A tryptophan in a loop near the C-terminus marked one side of the binding site on the target, a BLUF domain-containing protein from Acinetobacter. The site also took in neighbouring strand residues and one face of a helix, and the binder was a 63-residue minibinder with two main helices. All structures and binding effects described here were computed rather than measured, and only experiments could confirm them.

Target sequence: MIGCIRLVYVSQFYRNDDTFKLDLMDILTTSINYNTQEDITGVLCYGNGYFIQCLEGKKSTVNDLYFNKILKDKRHVSCQLIYFEESKVRLFDQWAMKFAPLNANIRTFFLEHYNNEFNPFLLNTLTIGPFLKILSKQNEWEYYI

Starting binder: MPRFRSDEEREEWLVRSTYDALRRAYRRFRRRVAANGGPRPAIWRDFSRTLQALYNRFMRLMQ

A model of the two together, with the target as the first chain:
């Protein structure tokens, strides 16, 4: 457990209607392959032009993924690291992708705390922890058509 | 392949069907890892090849 971290970032994705489905599938397949191989757990939530991702795993691996791959991926804009913790206990038992606008728990969370649709840039030091707990209780694969 | 009323309907079906196949591949991988008592290079390699094959098929059909 020593040497594990939990990292959360938010971003906006560059949306090109011609390539959006291709970009999502590429992100999904690349992330599943890499994260499974490197024992990275967490969740990627997307929707309304936003990404939020939580990554848990070995510190060197997660830092390399974020700083050398994610930040350099031109499909992400306005990446902002909003949470970092060295942790001995994982919150997530696998890595999964979720489509936030059709996830009832995510929708209810943003309505209750912000009276708004899913927008992870609204999260702050008081709401990020509770939000992650909601995601961890239902860490199943989801997608949008 | 089902018959589709539009290119958009076909593309949405391709995304959904590919995603479902990836989920099945991942679940099979997890079961094999559990049965082996941990990951092995061969189990991981089969999973990675399956992912690549599904992605390549998706890209071919989406063009």
């Amino acid at each position: 457990m020593i040497g594990c971290i939990r990292l959360v970032y938010v971003s906006q994705f560059y949306r090109n209607d011609d390539t959006f489905k291709l970009d999502l599938m590429d992100i999904l397949t690349t992330s599943i392959n890499y994260n499974t191989q490197e024992d990275i757990t967490g969740v990627l939530c997307y929707g309304n032009g936003y990404f939020i991702q939580c990554l848990e795993g070995k510190k060197s691996t997660v830092n390399d993924l974020y700083f050398n791959k994610i930040l350099k991926d031109k499909r992400h804009v306005s990446c902002q690291l909003i949470y970092f913790e060295e942790s001995k206990v994982r919150l997530f038992d696998q890595w999964a992708m979720k489509f936030a606008p059709l996830n009832a728990n995510i929708r209810t969370f943003f309505l209750e705390h912000y009276n708004n649709e899913f927008n992870p840039f609204l999260l702050n030091t008081l709401t990020i922890g509770p939000f992650l707990k909601i995601l961890s209780k239902q860490n199943e694969w989801e997608y949008y058509i | 392949m089902p018959r589709f009323r539009s290119d958009e309907e076909r593309e949405e079906w391709l995304v959904r069907s590919t995603y479902d196949a990836l989920r099945r591949a991942y679940r099979r991988f997890r079961r094999r890892v559990a049965a082996n008592g941990g990951p092995r290079p061969a189990i991981w390699r089969d999973f990675s090849r399956t992912l690549q094959a599904l992605y390549n098929r998706f890209m071919r059909l989406m063009q």

Each mutant was compared with the template, the best design up to that point. The first template, the starting binder, could not be placed reliably on the target.

With M62→V, at the end of the binder's second helix, the modelled interface deteriorated. A flexible side chain gave way to a short, β-branched one, but neither design had a dependable pose, so contacts could not explain the result.

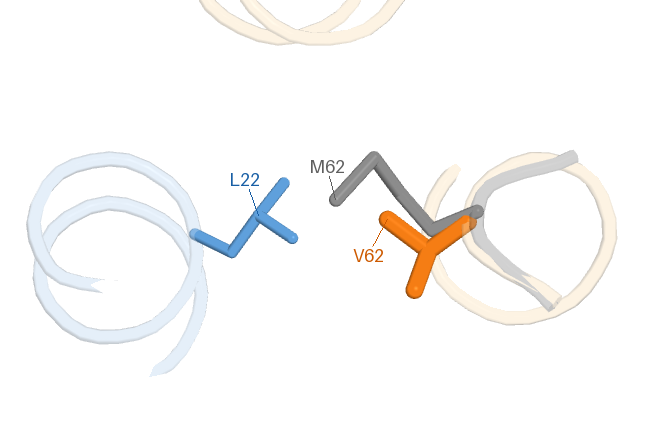
The binder's M62→V change beside target L22, with the old binder laid onto the new pose, the old side chain gray, the new one orange and target residues blue. The close-ups each come from a single predicted structure, whose polar contacts are dashed; only those that persist from model to model count as bonds in the text.

The F58→I mutant, in the same helix, underperformed in silico. Isoleucine kept the position hydrophobic while giving up the aromatic ring, and the binding mode remained uncertain.

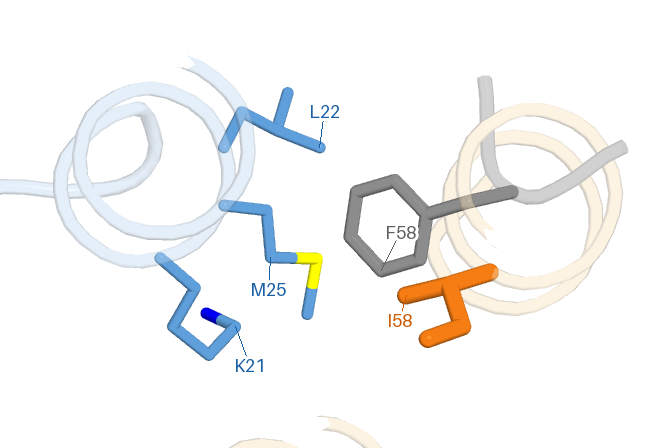
The binder's F58→I change with target K21, L22 and M25.

F58→T was expected to reduce affinity as well. Threonine is smaller and more polar than phenylalanine and, like isoleucine, branches close to the backbone. Loss of the ring was a plausible common cause, although no reliable contacts were available to support it.

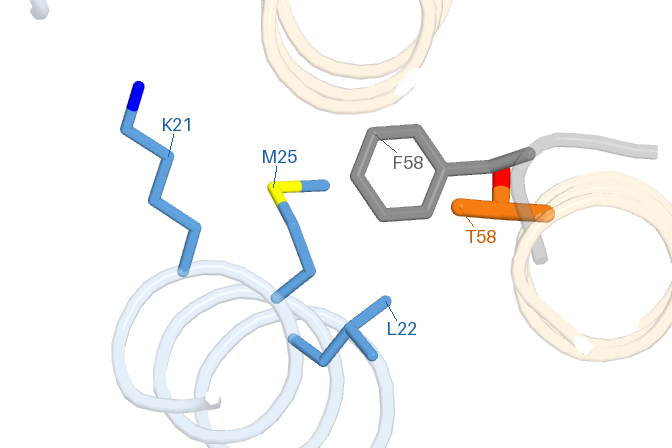
F58→T on the binder, beside target K21, L22 and M25.

After F47→S, earlier in the second helix, the modelled interaction got weaker. Serine removed a large nonpolar surface, but without a settled pose it was unclear whether the interface or the binder's own fold had suffered.

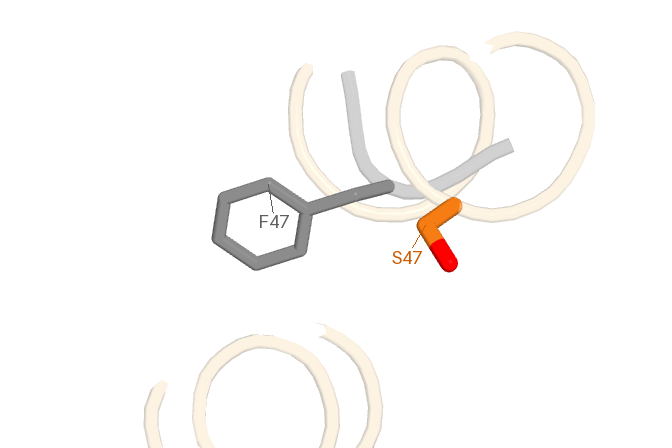
The binder's F47→S change, with the old binder laid onto the new pose and no target residue near enough to draw.

In the binder's first helix, Y26→I made the modelled interface deteriorate. The change removed both a ring and a hydrogen-bonding hydroxyl, and the mutant again lacked a trustworthy placement. The starting binder remained the template.

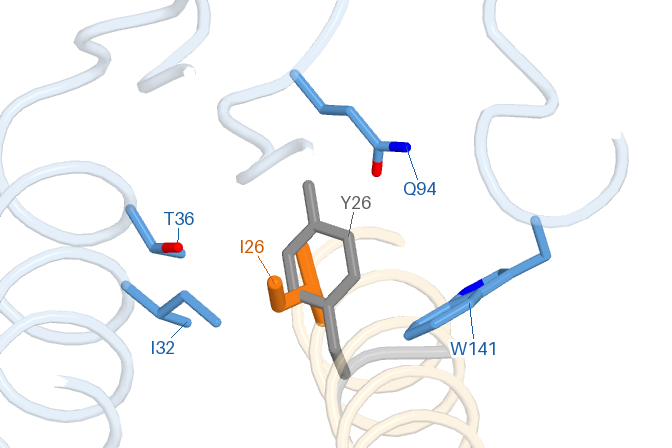
The binder's Y26→I change among target I32, T36, Q94 and W141.

W44→F, in the second helix, was expected to enhance affinity greatly. The binder now adopted a well-defined pose, with F44 resting against T36 and Q37 of the target helix. The smaller ring may have fitted where the bulky indole could not, although there were no reliable earlier contacts for comparison. This mutant became the template.

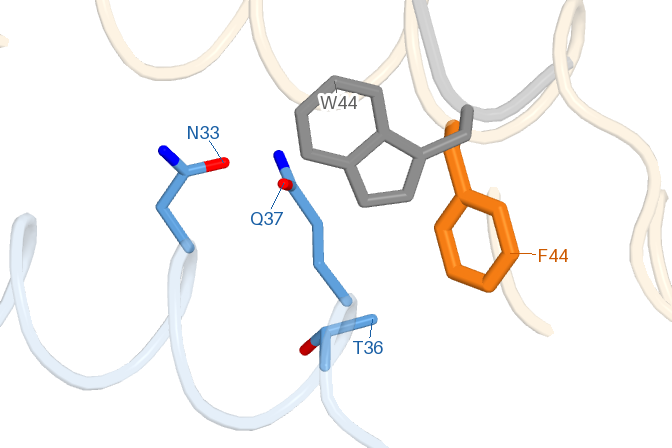
W44→F on the binder, facing target N33, T36 and Q37.

R23→A, in the first helix, left the modelled interaction essentially unchanged. Alanine touched the target's loop tryptophan, W141, as arginine had, suggesting that the long, charged side chain was dispensable. Elsewhere, binder Y19 gained contact with target Y144 and binder L22 with target I32, while binder D20 lost its hydrogen bond to target Y143 and binder F58 its contact with target K21. The template kept R23.

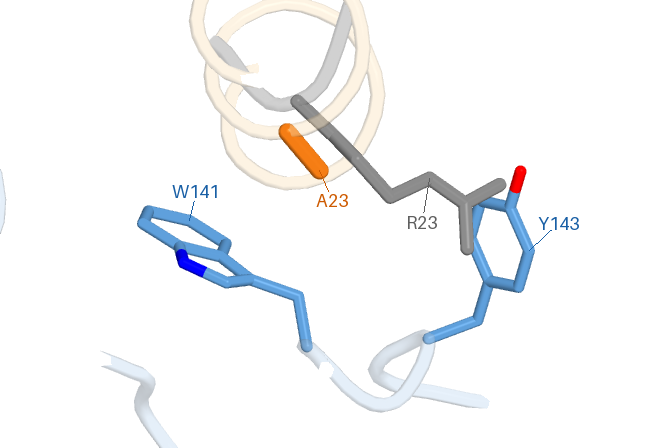
The binder's R23→A change beside target W141 and Y143.

With F47→I, the modelled interface deteriorated sharply. In the template, binder F47 lay against I32 and T36 of the target helix, whereas the mutant could no longer be placed with confidence. Together with the serine result, this suggested that the position needed the reach and flat face of a ring, beyond hydrophobicity alone.

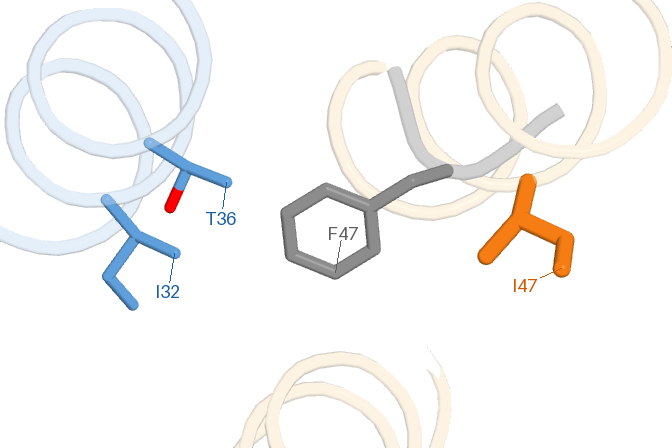
The binder's F47→I change near target I32 and T36, with the mutant laid onto the template's pose.

The R16→A mutant underperformed by a wide margin in silico. R16, on the binder's first helix, had leaned on target Y143, and its truncation left the pose undefined. Arginine can lay its aliphatic stem or planar guanidinium group against an aromatic ring, a contact that alanine was probably too short to replace.

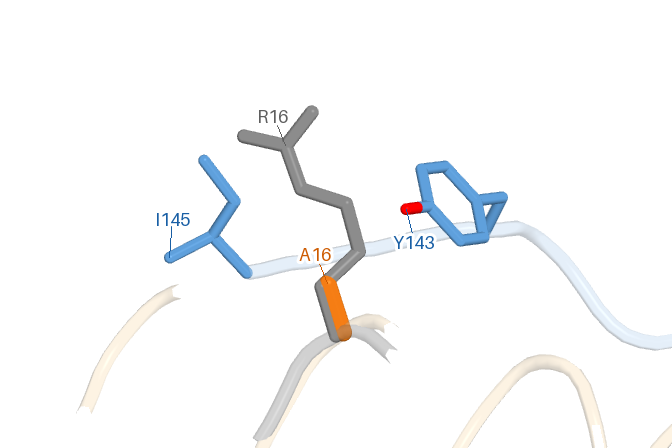
R16→A on the binder near target Y143 and I145, with the mutant superposed on the template's pose.

F58→V made the modelled interaction much weaker. Binder F58 had covered target K21, L22 and M25, where a lysine stem and two hydrophobic side chains offered a nonpolar patch. Valine presumably could not span it, and no dependable binding mode remained.

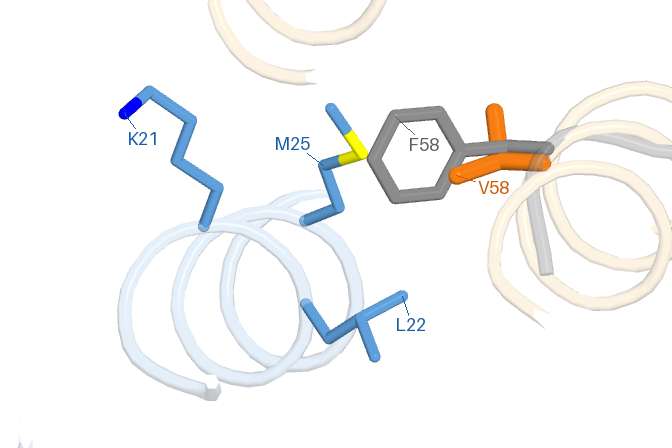
The binder's F58→V change with target K21, L22 and M25.

Enlarging the same residue through F58→W was expected to reduce affinity severely. Tryptophan preserved aromaticity, yet the defined pose against target K21, L22 and M25 was lost. Since isoleucine, threonine, valine and tryptophan had all fared worse, the patch appeared to select for the particular size and shape of phenylalanine.

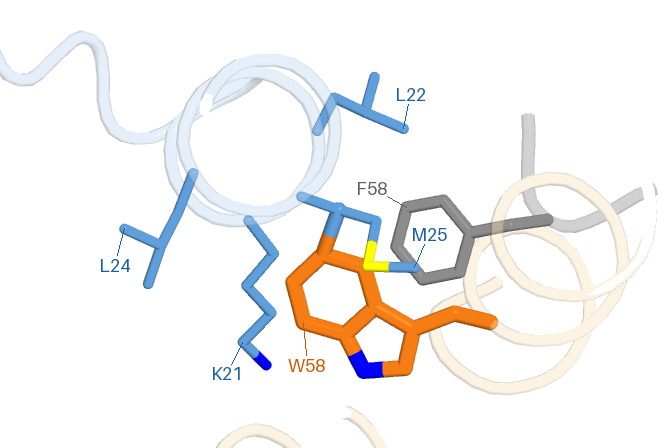
F58→W on the binder, beside target K21, L22, L24 and M25.

After F29→N, in the first helix, the modelled interface deteriorated markedly. Binder F29 had contacted target T36, as had binder F44 and F47, and the mutant had no reliable pose. A small polar amide was probably a poor substitute within this group of rings.

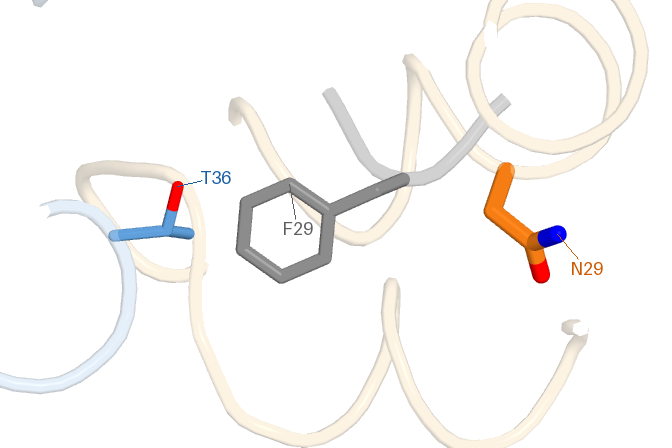
The binder's F29→N change near target T36, with the mutant laid onto the template's pose.

The L51→W mutant, in the second helix, fell far short of the template in silico. Leucine had fitted against target I32 and N33, whereas tryptophan left the placement uncertain. The likely explanation was crowding, since closely packed helices leave little room for a rigid indole.

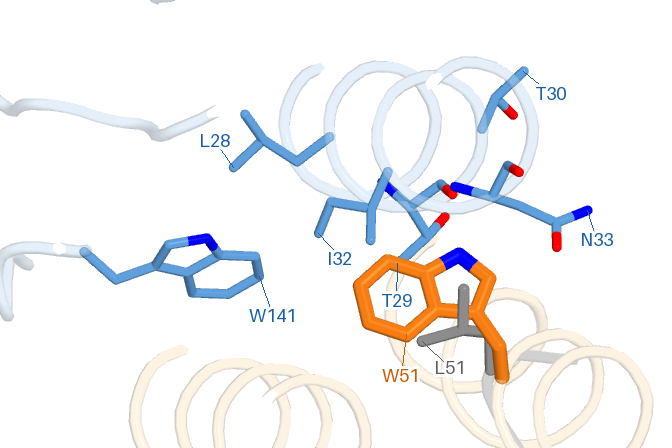
The binder's L51→W change amid target L28, T29, I32, N33 and W141, with the mutant superposed on the template's pose.

With V15→F, in the first helix, the modelled interface improved substantially. Valine had reached only target K21, while phenylalanine also met L24, M25 and Y144, apparently filling nonpolar space between the target's helix and its C-terminal tail. The salt bridge to target K21 passed from binder E11 to E12, which also packed against that lysine and hydrogen-bonded to target Y144. Binder R16 lost its packing against target Y143, and binder D20 its hydrogen bond to it. F15 joined F44 in the template.

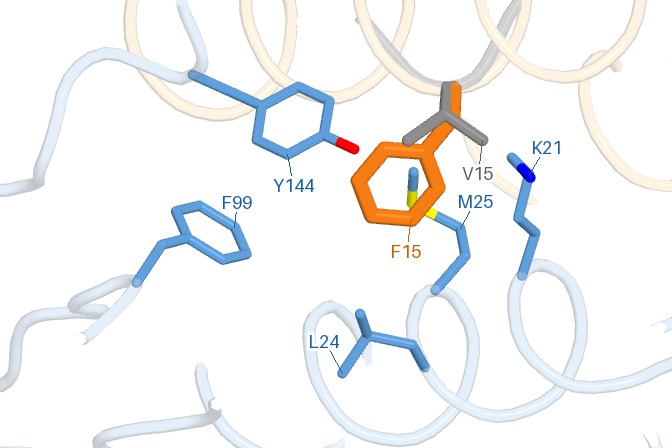
V15→F on the binder, with target K21, L24, M25, F99 and Y144.

Y19→Q, one helical turn along, was expected to reduce affinity greatly. The tyrosine had nestled among target L28, M97, F99, W141, E142 and Y144 and hydrogen-bonded to the backbone of E142, whereas glutamine touched only target M25. Binder E12 also lost its hold on target Y144, and binder R30 its packing against target Q94. Although glutamine can form hydrogen bonds, it seemingly could not replace a ring that linked the target's helix, strand and loop. Y19 was retained.

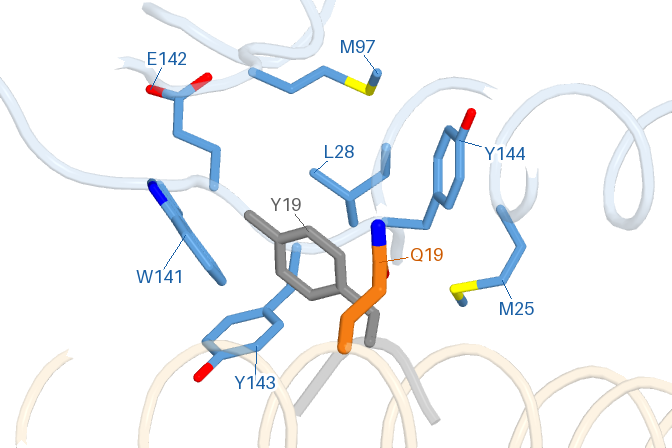
The binder's Y19→Q change among target M25, L28, M97, W141, E142 and Y144.

F29→Y made the modelled interaction stronger. Tyrosine rested on target T36 as phenylalanine had, keeping the ring that asparagine lacked. Elsewhere, binder F15 reached target F99, binder R16 regained target Y143, and binder Y19 added a hydrogen bond to the backbone of target M97, while binder E12 and F15 lost their contacts with target Y144. The new hydroxyl had no evident partner on the target, so the benefit may have come from a subtle repositioning of the first helix. The change was carried forward.

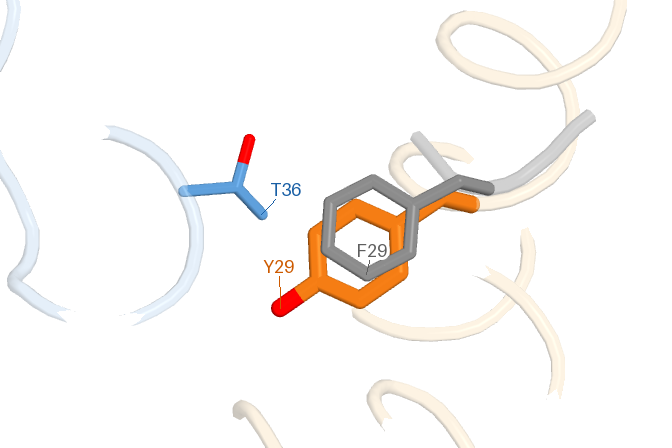
F29→Y on the binder, beside target T36.

The best design overall combined V15→F + F29→Y + W44→F. It far outperformed the starting binder in silico and had a confidently predicted interface.

Final binder: MPRFRSDEEREEWLFRSTYDALRRAYRRYRRRVAANGGPRPAIFRDFSRTLQALYNRFMRLMQ

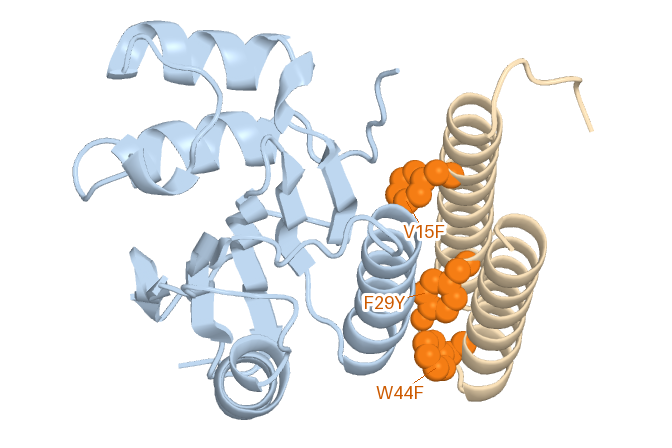
The whole final complex, with the target pale blue, the binder pale orange and the side chains that differ from the start shown as orange spheres.

Taken together, the predictions favoured a binder that presented aromatic rings of well-matched size along both helices. On the first helix, they favoured phenylalanine at position 15 against target K21, L24, M25 and F99, and tyrosine at 19, lying against target L28, F99 and W141 while bonding to the backbone of M97 and E142. Arginine was preferred to alanine at 16, beside target Y143, whereas position 23 accepted either. Around target T36, the best combination was tyrosine at 29 with phenylalanines at 44 and 47. Further along the second helix, leucine at 51 suited target I32 and N33, and phenylalanine at 58 suited target K21, L22 and M25. In the final model, binder Y26, R30 and S48 added hydrogen bonds, although of these only Y26 was varied.

The predictions disfavoured replacing the rings at binder positions 19, 26, 29, 47 and 58 with the smaller aliphatic or polar residues tried there, and they also disfavoured tryptophan at 44, 51 and 58. Added bulk was rewarded at position 15, where the target appeared to leave room, while the second helix was best served by phenylalanine and leucine at the buried-looking positions facing the target helix.